Nanobody swaps against a GTP pyrophosphokinase

Target, a GTP pyrophosphokinase from the Terrabacteria group (possibly one domain): MINTKLTRKAMVIAYNAHMGQFDKASVPYIYHPIHIAEEMDDEVSCIVALLHDVVEDTSVTFTDLEKEFPKEVIEALKLLTHGDGVNYMEYIENIKSNEIATKVKIGDLKHNMDTSRLDIITDEDLIRKEKYKRSLEILES

Starting nanobody, numbered sequentially along the chain: QVQLVESGGALVQPGGSLRLSCAASGFIVNYYTMRWYRQAPGKEREWVAGMKPRSGKTSYEDSVKGRFTISRDDARNTVYLQMNSLKPEDTAVYYCNVRLLDHYWGQGTQVTVSS

Predicted structure:
Amino acid sequence: MINTKLTRKAMVIAYNAHMGQFDKASVPYIYHPIHIAEEMDDEVSCIVALLHDVVEDTSVTFTDLEKEFPKEVIEALKLLTHGDGVNYMEYIENIKSNEIATKVKIGDLKHNMDTSRLDIITDEDLIRKEKYKRSLEILES
Amino acid sequence: QVQLVESGGALVQPGGSLRLSCAASGFIVNYYTMRWYRQAPGKEREWVAGMKPRSGKTSYEDSVKGRFTISRDDARNTVYLQMNSLKPEDTAVYYCNVRLLDHYWGQGTQVTVSS
């Protein structure tokens, strides 16, 4: 992982915010943003990857993050945060407007599509995987 | 194993009230954003209400604000949806939701509002 003052700050915030959370396979949730961040090749994308679920899935707010990170980070995070009531494909289309958000979302979708992480794969999991494949096609086009 | 089990759906008259329950196992509801969705016949599943982890800050879809209340009982690991002033347009299957990397759903409970 890229190691700077800001990436270390993002790591600490993400770790504390996701503490006690687990994914569907009972792995500590913090592994997911770390996995994506390990694939990023610049500081800003690494910070965004680490924080991309923090507002959506925790009590941390954009107001909290605006105090600590540049506007470029916050703009990408706002696009990556799926608002309640927003159509999913519309949300994906909006992400295309930002190169940082796009890179992070591609990593997010690829990690979410990795069904080898699941002990049991349901029909619902496979249907979700097809939605994510379509989303990747949109973002990689 | 993560499991969500919705209950409390019924046939009610317009203006009536219901309380839906979502019993959760395999995770601690206090640590996750918990959500209610609904799906009317022939329509897409739509978000209704959400509750943030720990703080319990709530949010609602505009058409249910002031009528529906999401709440949580941490001791029972259960989420509720109190539905008041029910209207025919509230008729749907109601689903409990948690995000554990991906969204996870229960089987749903049917709410029917008709005279």

All structures and binding outcomes here are computed; none has been measured.

What happens with P53K in the binder's CDR2, where proline rests against target D57 and T58? Prediction: The modelled interaction gets weaker, and the starting design stays. No reliable pose emerges; long, charged lysine may fit poorly in proline's compact spot.

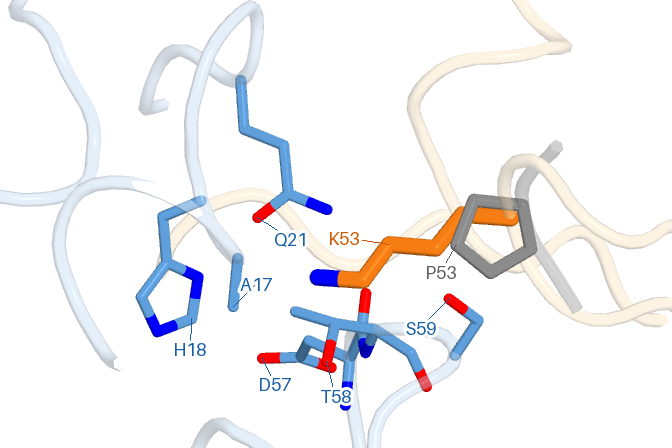
P53K laid onto the earlier pose, with the old side chain gray, the new one orange and target residues, including D57 and T58, blue. Dashes in these pictures mark polar contacts in a single prediction; the text counts only contacts that most of the models share.

What about Y31H in CDR1 with L100I and H103G in CDR3? Y31 touches target G20 and Q21, L100 meets target D23 and K24, and H103's backbone hydrogen-bonds to target R128. Prediction: The mutant is predicted to bind far more tightly and becomes the running best. H31 adds a hydrogen bond to the target's G20 backbone, I100 shifts onto target Q21, Y29 and D57, and G103 only grazes the surface. The new bond and repacking may both help, but their effects cannot be separated.

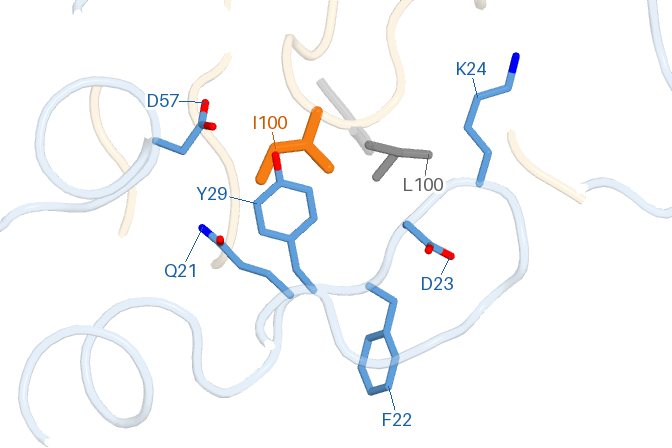
L100I beside target Q21, D23, K24, Y29 and D57.

How does R99W fare, replacing a CDR3 arginine that forms salt bridges with target D53, E56 and D57? Prediction: It is predicted to diminish binding sharply and is dropped. With no dependable pose, the likely explanation is that neutral, bulky tryptophan cannot complement this acidic cluster.

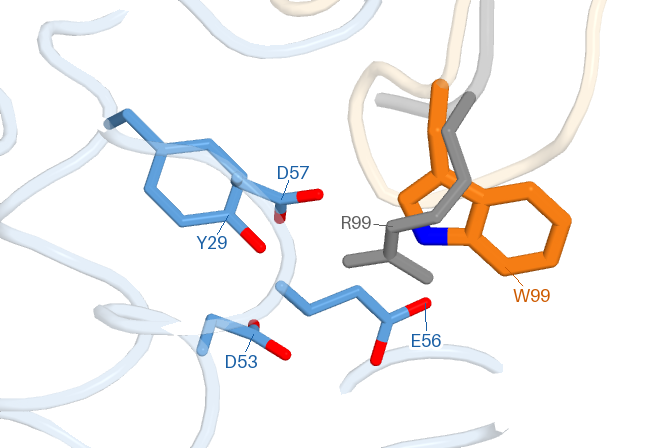
R99W near target D53, E56 and D57.

What do L101Y, D102E and G103R do together? L101 lies against target K24, D102 contacts target R128, and G103 brushes target E124 and R128. Prediction: The modelled interaction gets much weaker, so none is kept. No convincing pose is found. Enlarging three neighbours at once may crowd CDR3.

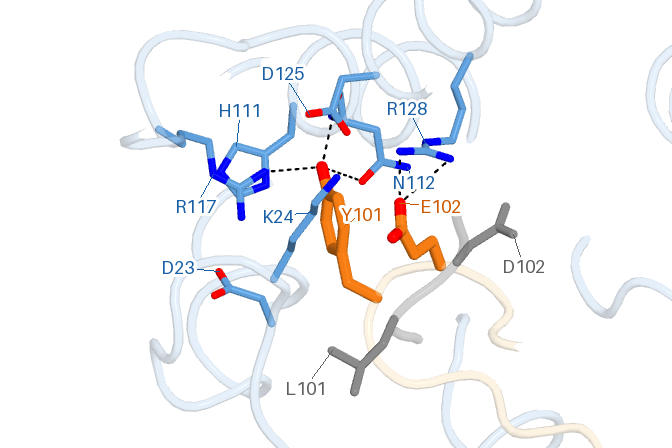
L101Y and D102E near target D23, K24 and R128.

What follows from T33P, P53Q and R54V? Binder T33 and R54 hydrogen-bond to the target backbone at E56 and M19, respectively, while P53 touches target D57 and T58. Prediction: The mutant is predicted to bind far more weakly and is discarded. Its placement is uncertain, but proline and valine side chains cannot donate hydrogen bonds, which may contribute.

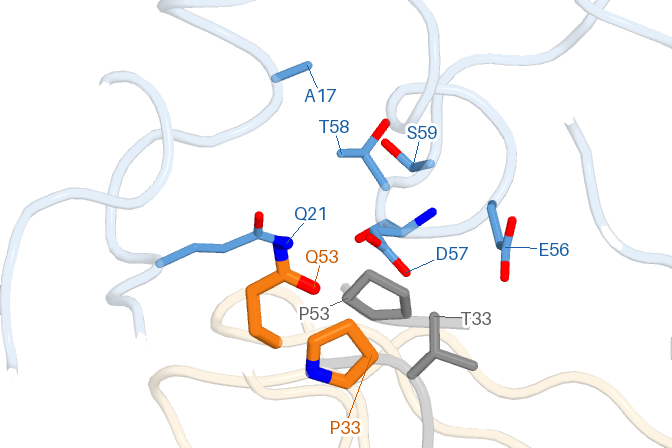
P53Q and T33P near target E56, D57 and T58.

What does L101W do, putting tryptophan where leucine leans on target K24? Prediction: It is predicted to weaken binding and is left behind. W101 reaches target D23, N112 and R117, hydrogen-bonding to N112. Those contacts do not explain the loss, though the large double ring may strain the loop's fit.

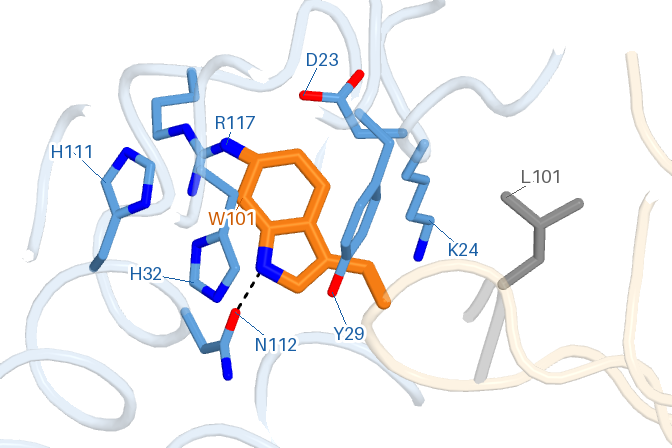
L101W near target D23, N112 and R117, with the old binder laid onto the new pose.

How does P53N affect the spot where proline meets target D57 and T58? Prediction: Modelled binding is about unchanged, and the running best stays. N53 still touches target T58 and hydrogen-bonds to the target's S59 backbone, while the binder's own S59 loses its bond to target D84. Gains and losses may cancel, with small asparagine apparently fitting better than lysine.

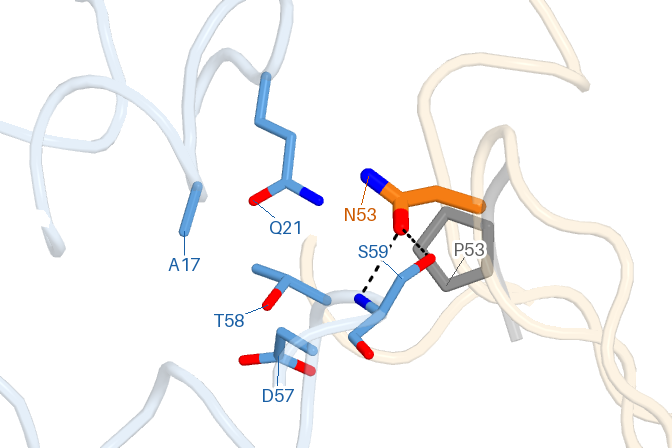
P53N beside target D57, T58 and S59.

What comes of Y32F, R99D and L101I? Y32 touches target Q21 and hydrogen-bonds to the target's F22 backbone, R99 pairs with the acidic cluster, and L101 contacts target K24. Prediction: The swaps are predicted to weaken binding greatly and are dropped. There is no trustworthy pose. Placing an acid among acids is a plausible cause, as is removing Y32's hydroxyl.

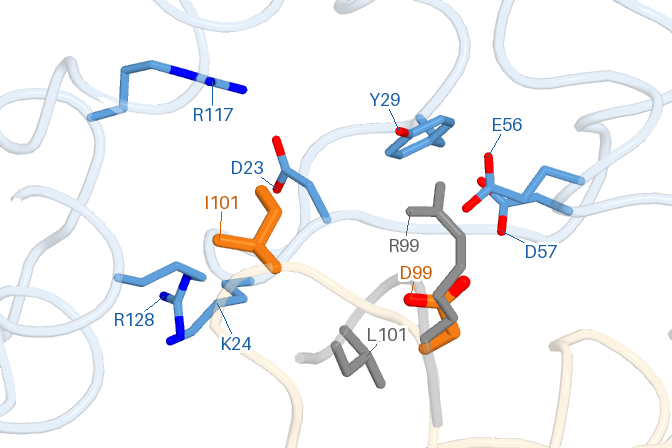
R99D and L101I laid onto the earlier pose, near target K24, E56 and D57.

What happens with P53I, I100E and D102G? P53 touches target D57 and T58, I100 sits against target Q21, Y29 and D57, and D102 meets target R128. Prediction: A much weaker modelled interaction leaves the running best in place. The mutant has no settled pose. Glutamate might repel target D57, and glycine offers target R128 no side chain, but neither is tested alone.

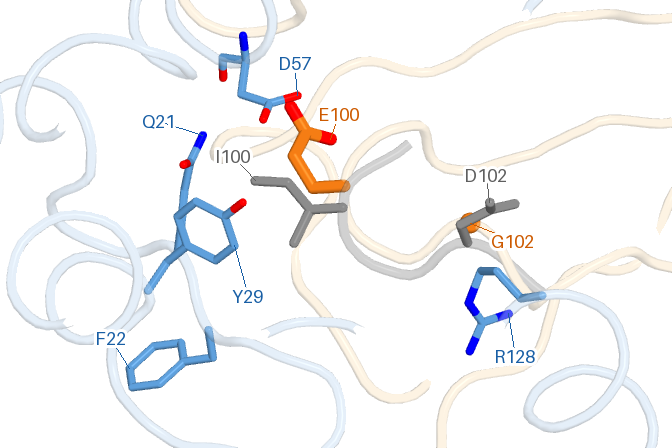
I100E and D102G laid onto the earlier pose, near target Y29, D57 and R128.

How do S59N, I100K and G103S fare? The binder's S59, in CDR2, hydrogen-bonds to target D84; I100 contacts target Q21, Y29 and D57; G103 skims target E124 and R128. Prediction: They are predicted to diminish binding steeply and are not retained. Without a reliable pose the cause is unclear, although nearby target D57 might have seemed a natural partner for lysine.

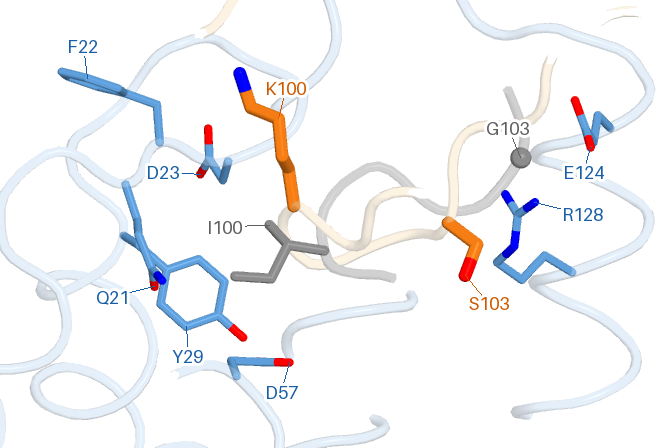
I100K and G103S near target Y29, D57, E124 and R128.

What about Y32R, L101I and G103R? Y32 engages target Q21 and F22, L101 touches target K24, and G103 makes only faint contact with target E124 and R128. Prediction: This mutant is predicted to bind much more weakly and is set aside. No credible pose results. Arginine at 103 could be repelled by target R128, though the other swaps may be responsible.

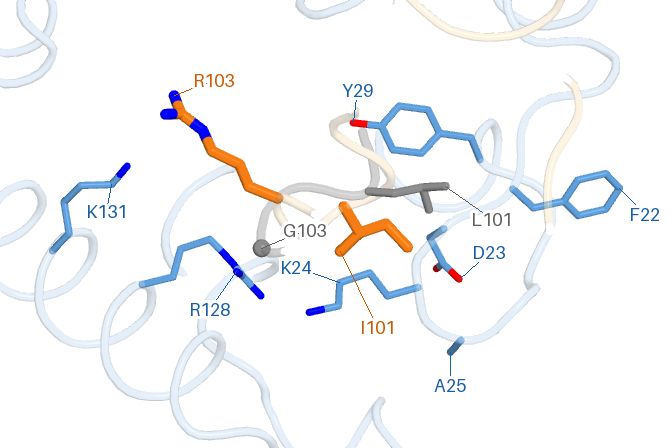
L101I and G103R laid onto the earlier pose, near target K24, R128 and K131.

What does I100Y do to the site where isoleucine nestles against target Q21, Y29 and D57? Prediction: The modelled interaction gets far weaker, so isoleucine stays. Y100 instead touches target F22 and hydrogen-bonds to the target's D23 backbone, while binder T33 loses its bond to target E56. The ring seems too large for the site.

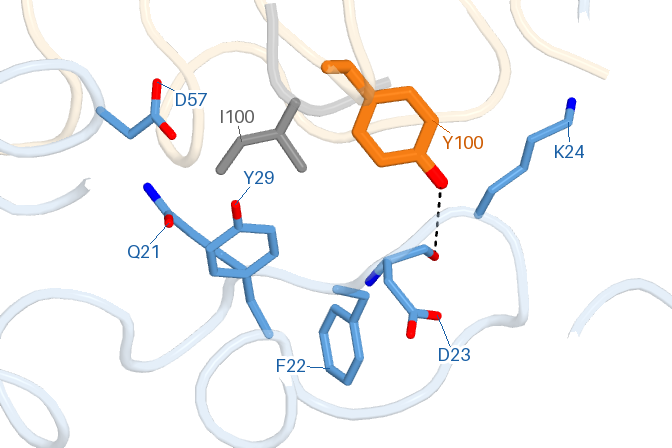
I100Y among target Q21, F22, D23, Y29 and D57.

What is the effect of L101E, placing an acid where leucine touches target K24? Prediction: Predicted binding holds roughly level, and the swap is not adopted. E101 forms a salt bridge with target R117 and a hydrogen bond to the target's K24 backbone. Its closeness to negative target D23, and I100's departure from its site, probably offset these gains.

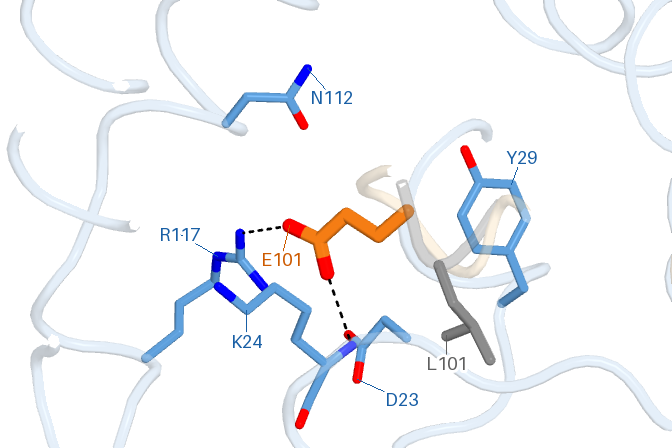
L101E near target D23, K24 and R117, with the old binder laid onto the new pose.

What does L101F make of that same contact with target K24? Prediction: It is predicted to strengthen binding and joins the running best. F101 lies against both target D23 and K24, and binder T33 gains a hydrogen bond to the target's D57 backbone. A single ring may cover this loop better than leucine without tryptophan's bulk.

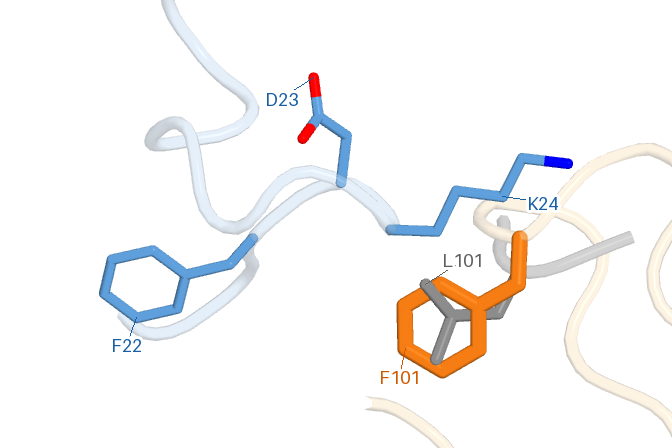
L101F beside target F22, D23 and K24.

What follows from V29L, I100Q and G103P? Binder V29, in CDR1, has no steady target contact; I100 touches target Q21, Y29 and D57; G103 hardly meets target E124 and R128. Prediction: The trio is predicted to boost binding and is carried forward. L29 makes no steady contact either. Q100 hydrogen-bonds to target Q21 while still touching Y29 and D57, and P103 settles against target E124, D125 and R128. Binder R99 trades its salt bridges with target D53 and D57 for one with D84. Polar pairing and a stiffer loop may share the credit.

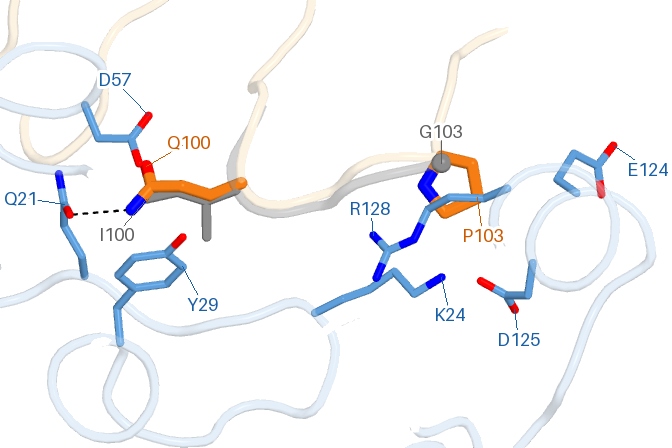
I100Q and G103P near target Q21, Y29, D57, E124, D125 and R128.

What happens with Q100I, restoring isoleucine where glutamine hydrogen-bonds to target Q21 and touches Y29 and D57? Prediction: The mutant is predicted to bind far more weakly, so glutamine stays. No dependable pose remains. Isoleucine served earlier, which suggests that glutamine's importance depends on the accompanying swaps, perhaps the proline at 103.

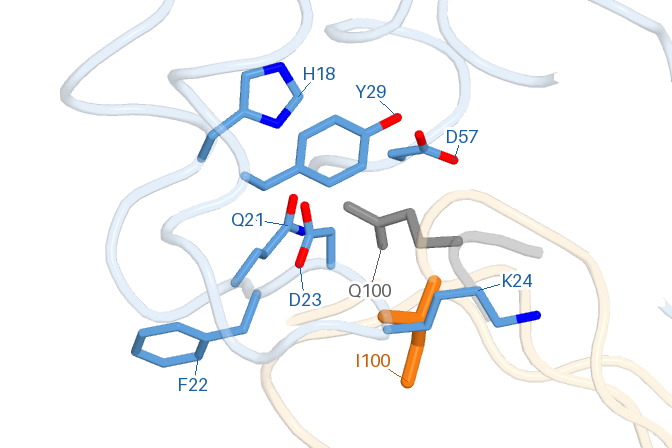
Q100I near target Q21, Y29 and D57.

How does Q100W fare at that same site against target Q21, Y29 and D57? Prediction: The modelled interaction gets much weaker, and the swap is dropped. W100 turns to target D23, binder T33 loses its bond to target D57, and R99 lets go of target H82 and D84. As with tyrosine, bulk here probably dislodges other contacts.

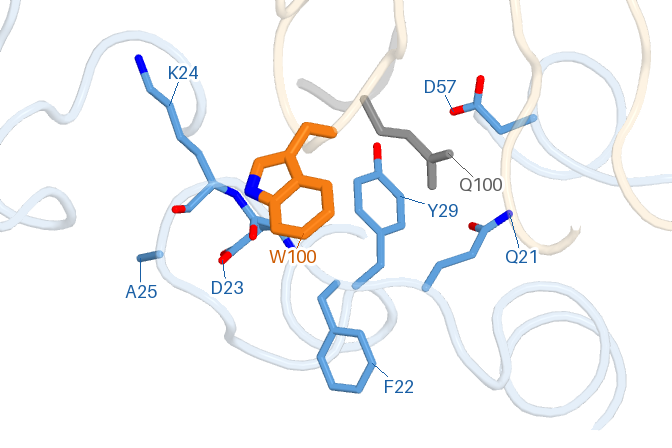
Q100W among target Q21, D23, Y29 and D57.

The overall best carries V29L, Y31H, L100Q, L101F and H103P. It is predicted to bind far more tightly than the start, with moderate confidence in its interface.

Its sequence: QVQLVESGGALVQPGGSLRLSCAASGFILNHYTMRWYRQAPGKEREWVAGMKPRSGKTSYEDSVKGRFTISRDDARNTVYLQMNSLKPEDTAVYYCNVRQFDPYWGQGTQVTVSS

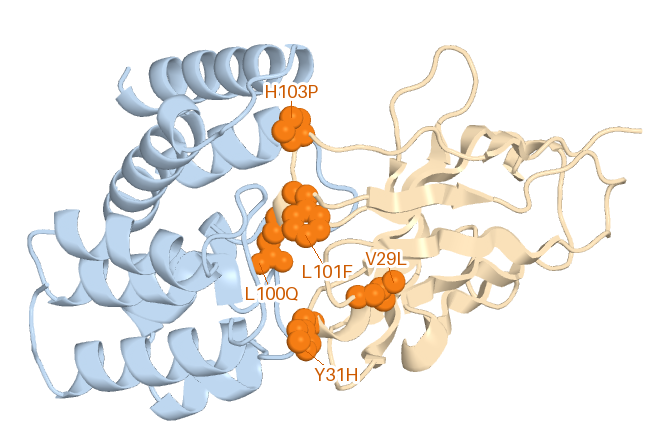
The final complex, with the target pale blue, the binder pale orange and side chains that differ from the start as orange spheres.

For this target, the predictions favor arginine at binder position 99 facing the acids around target E56, glutamine at 100 against target Q21, Y29 and D57, and phenylalanine at 101 over target D23. Proline at 103 and D102 meet the target helix around R128, and proline or asparagine suits 53. Binder H31, Y32, T33, R35, K52 and R54 supply hydrogen bonds to the target's backbone, although none was tested alone.

The predictions disfavor lysine at 53, tryptophan at 99 or 101, large rings at 100, and isoleucine at 100 in the final loop. Extra charges in CDR3 brought no predicted gain, even with an opposite charge nearby.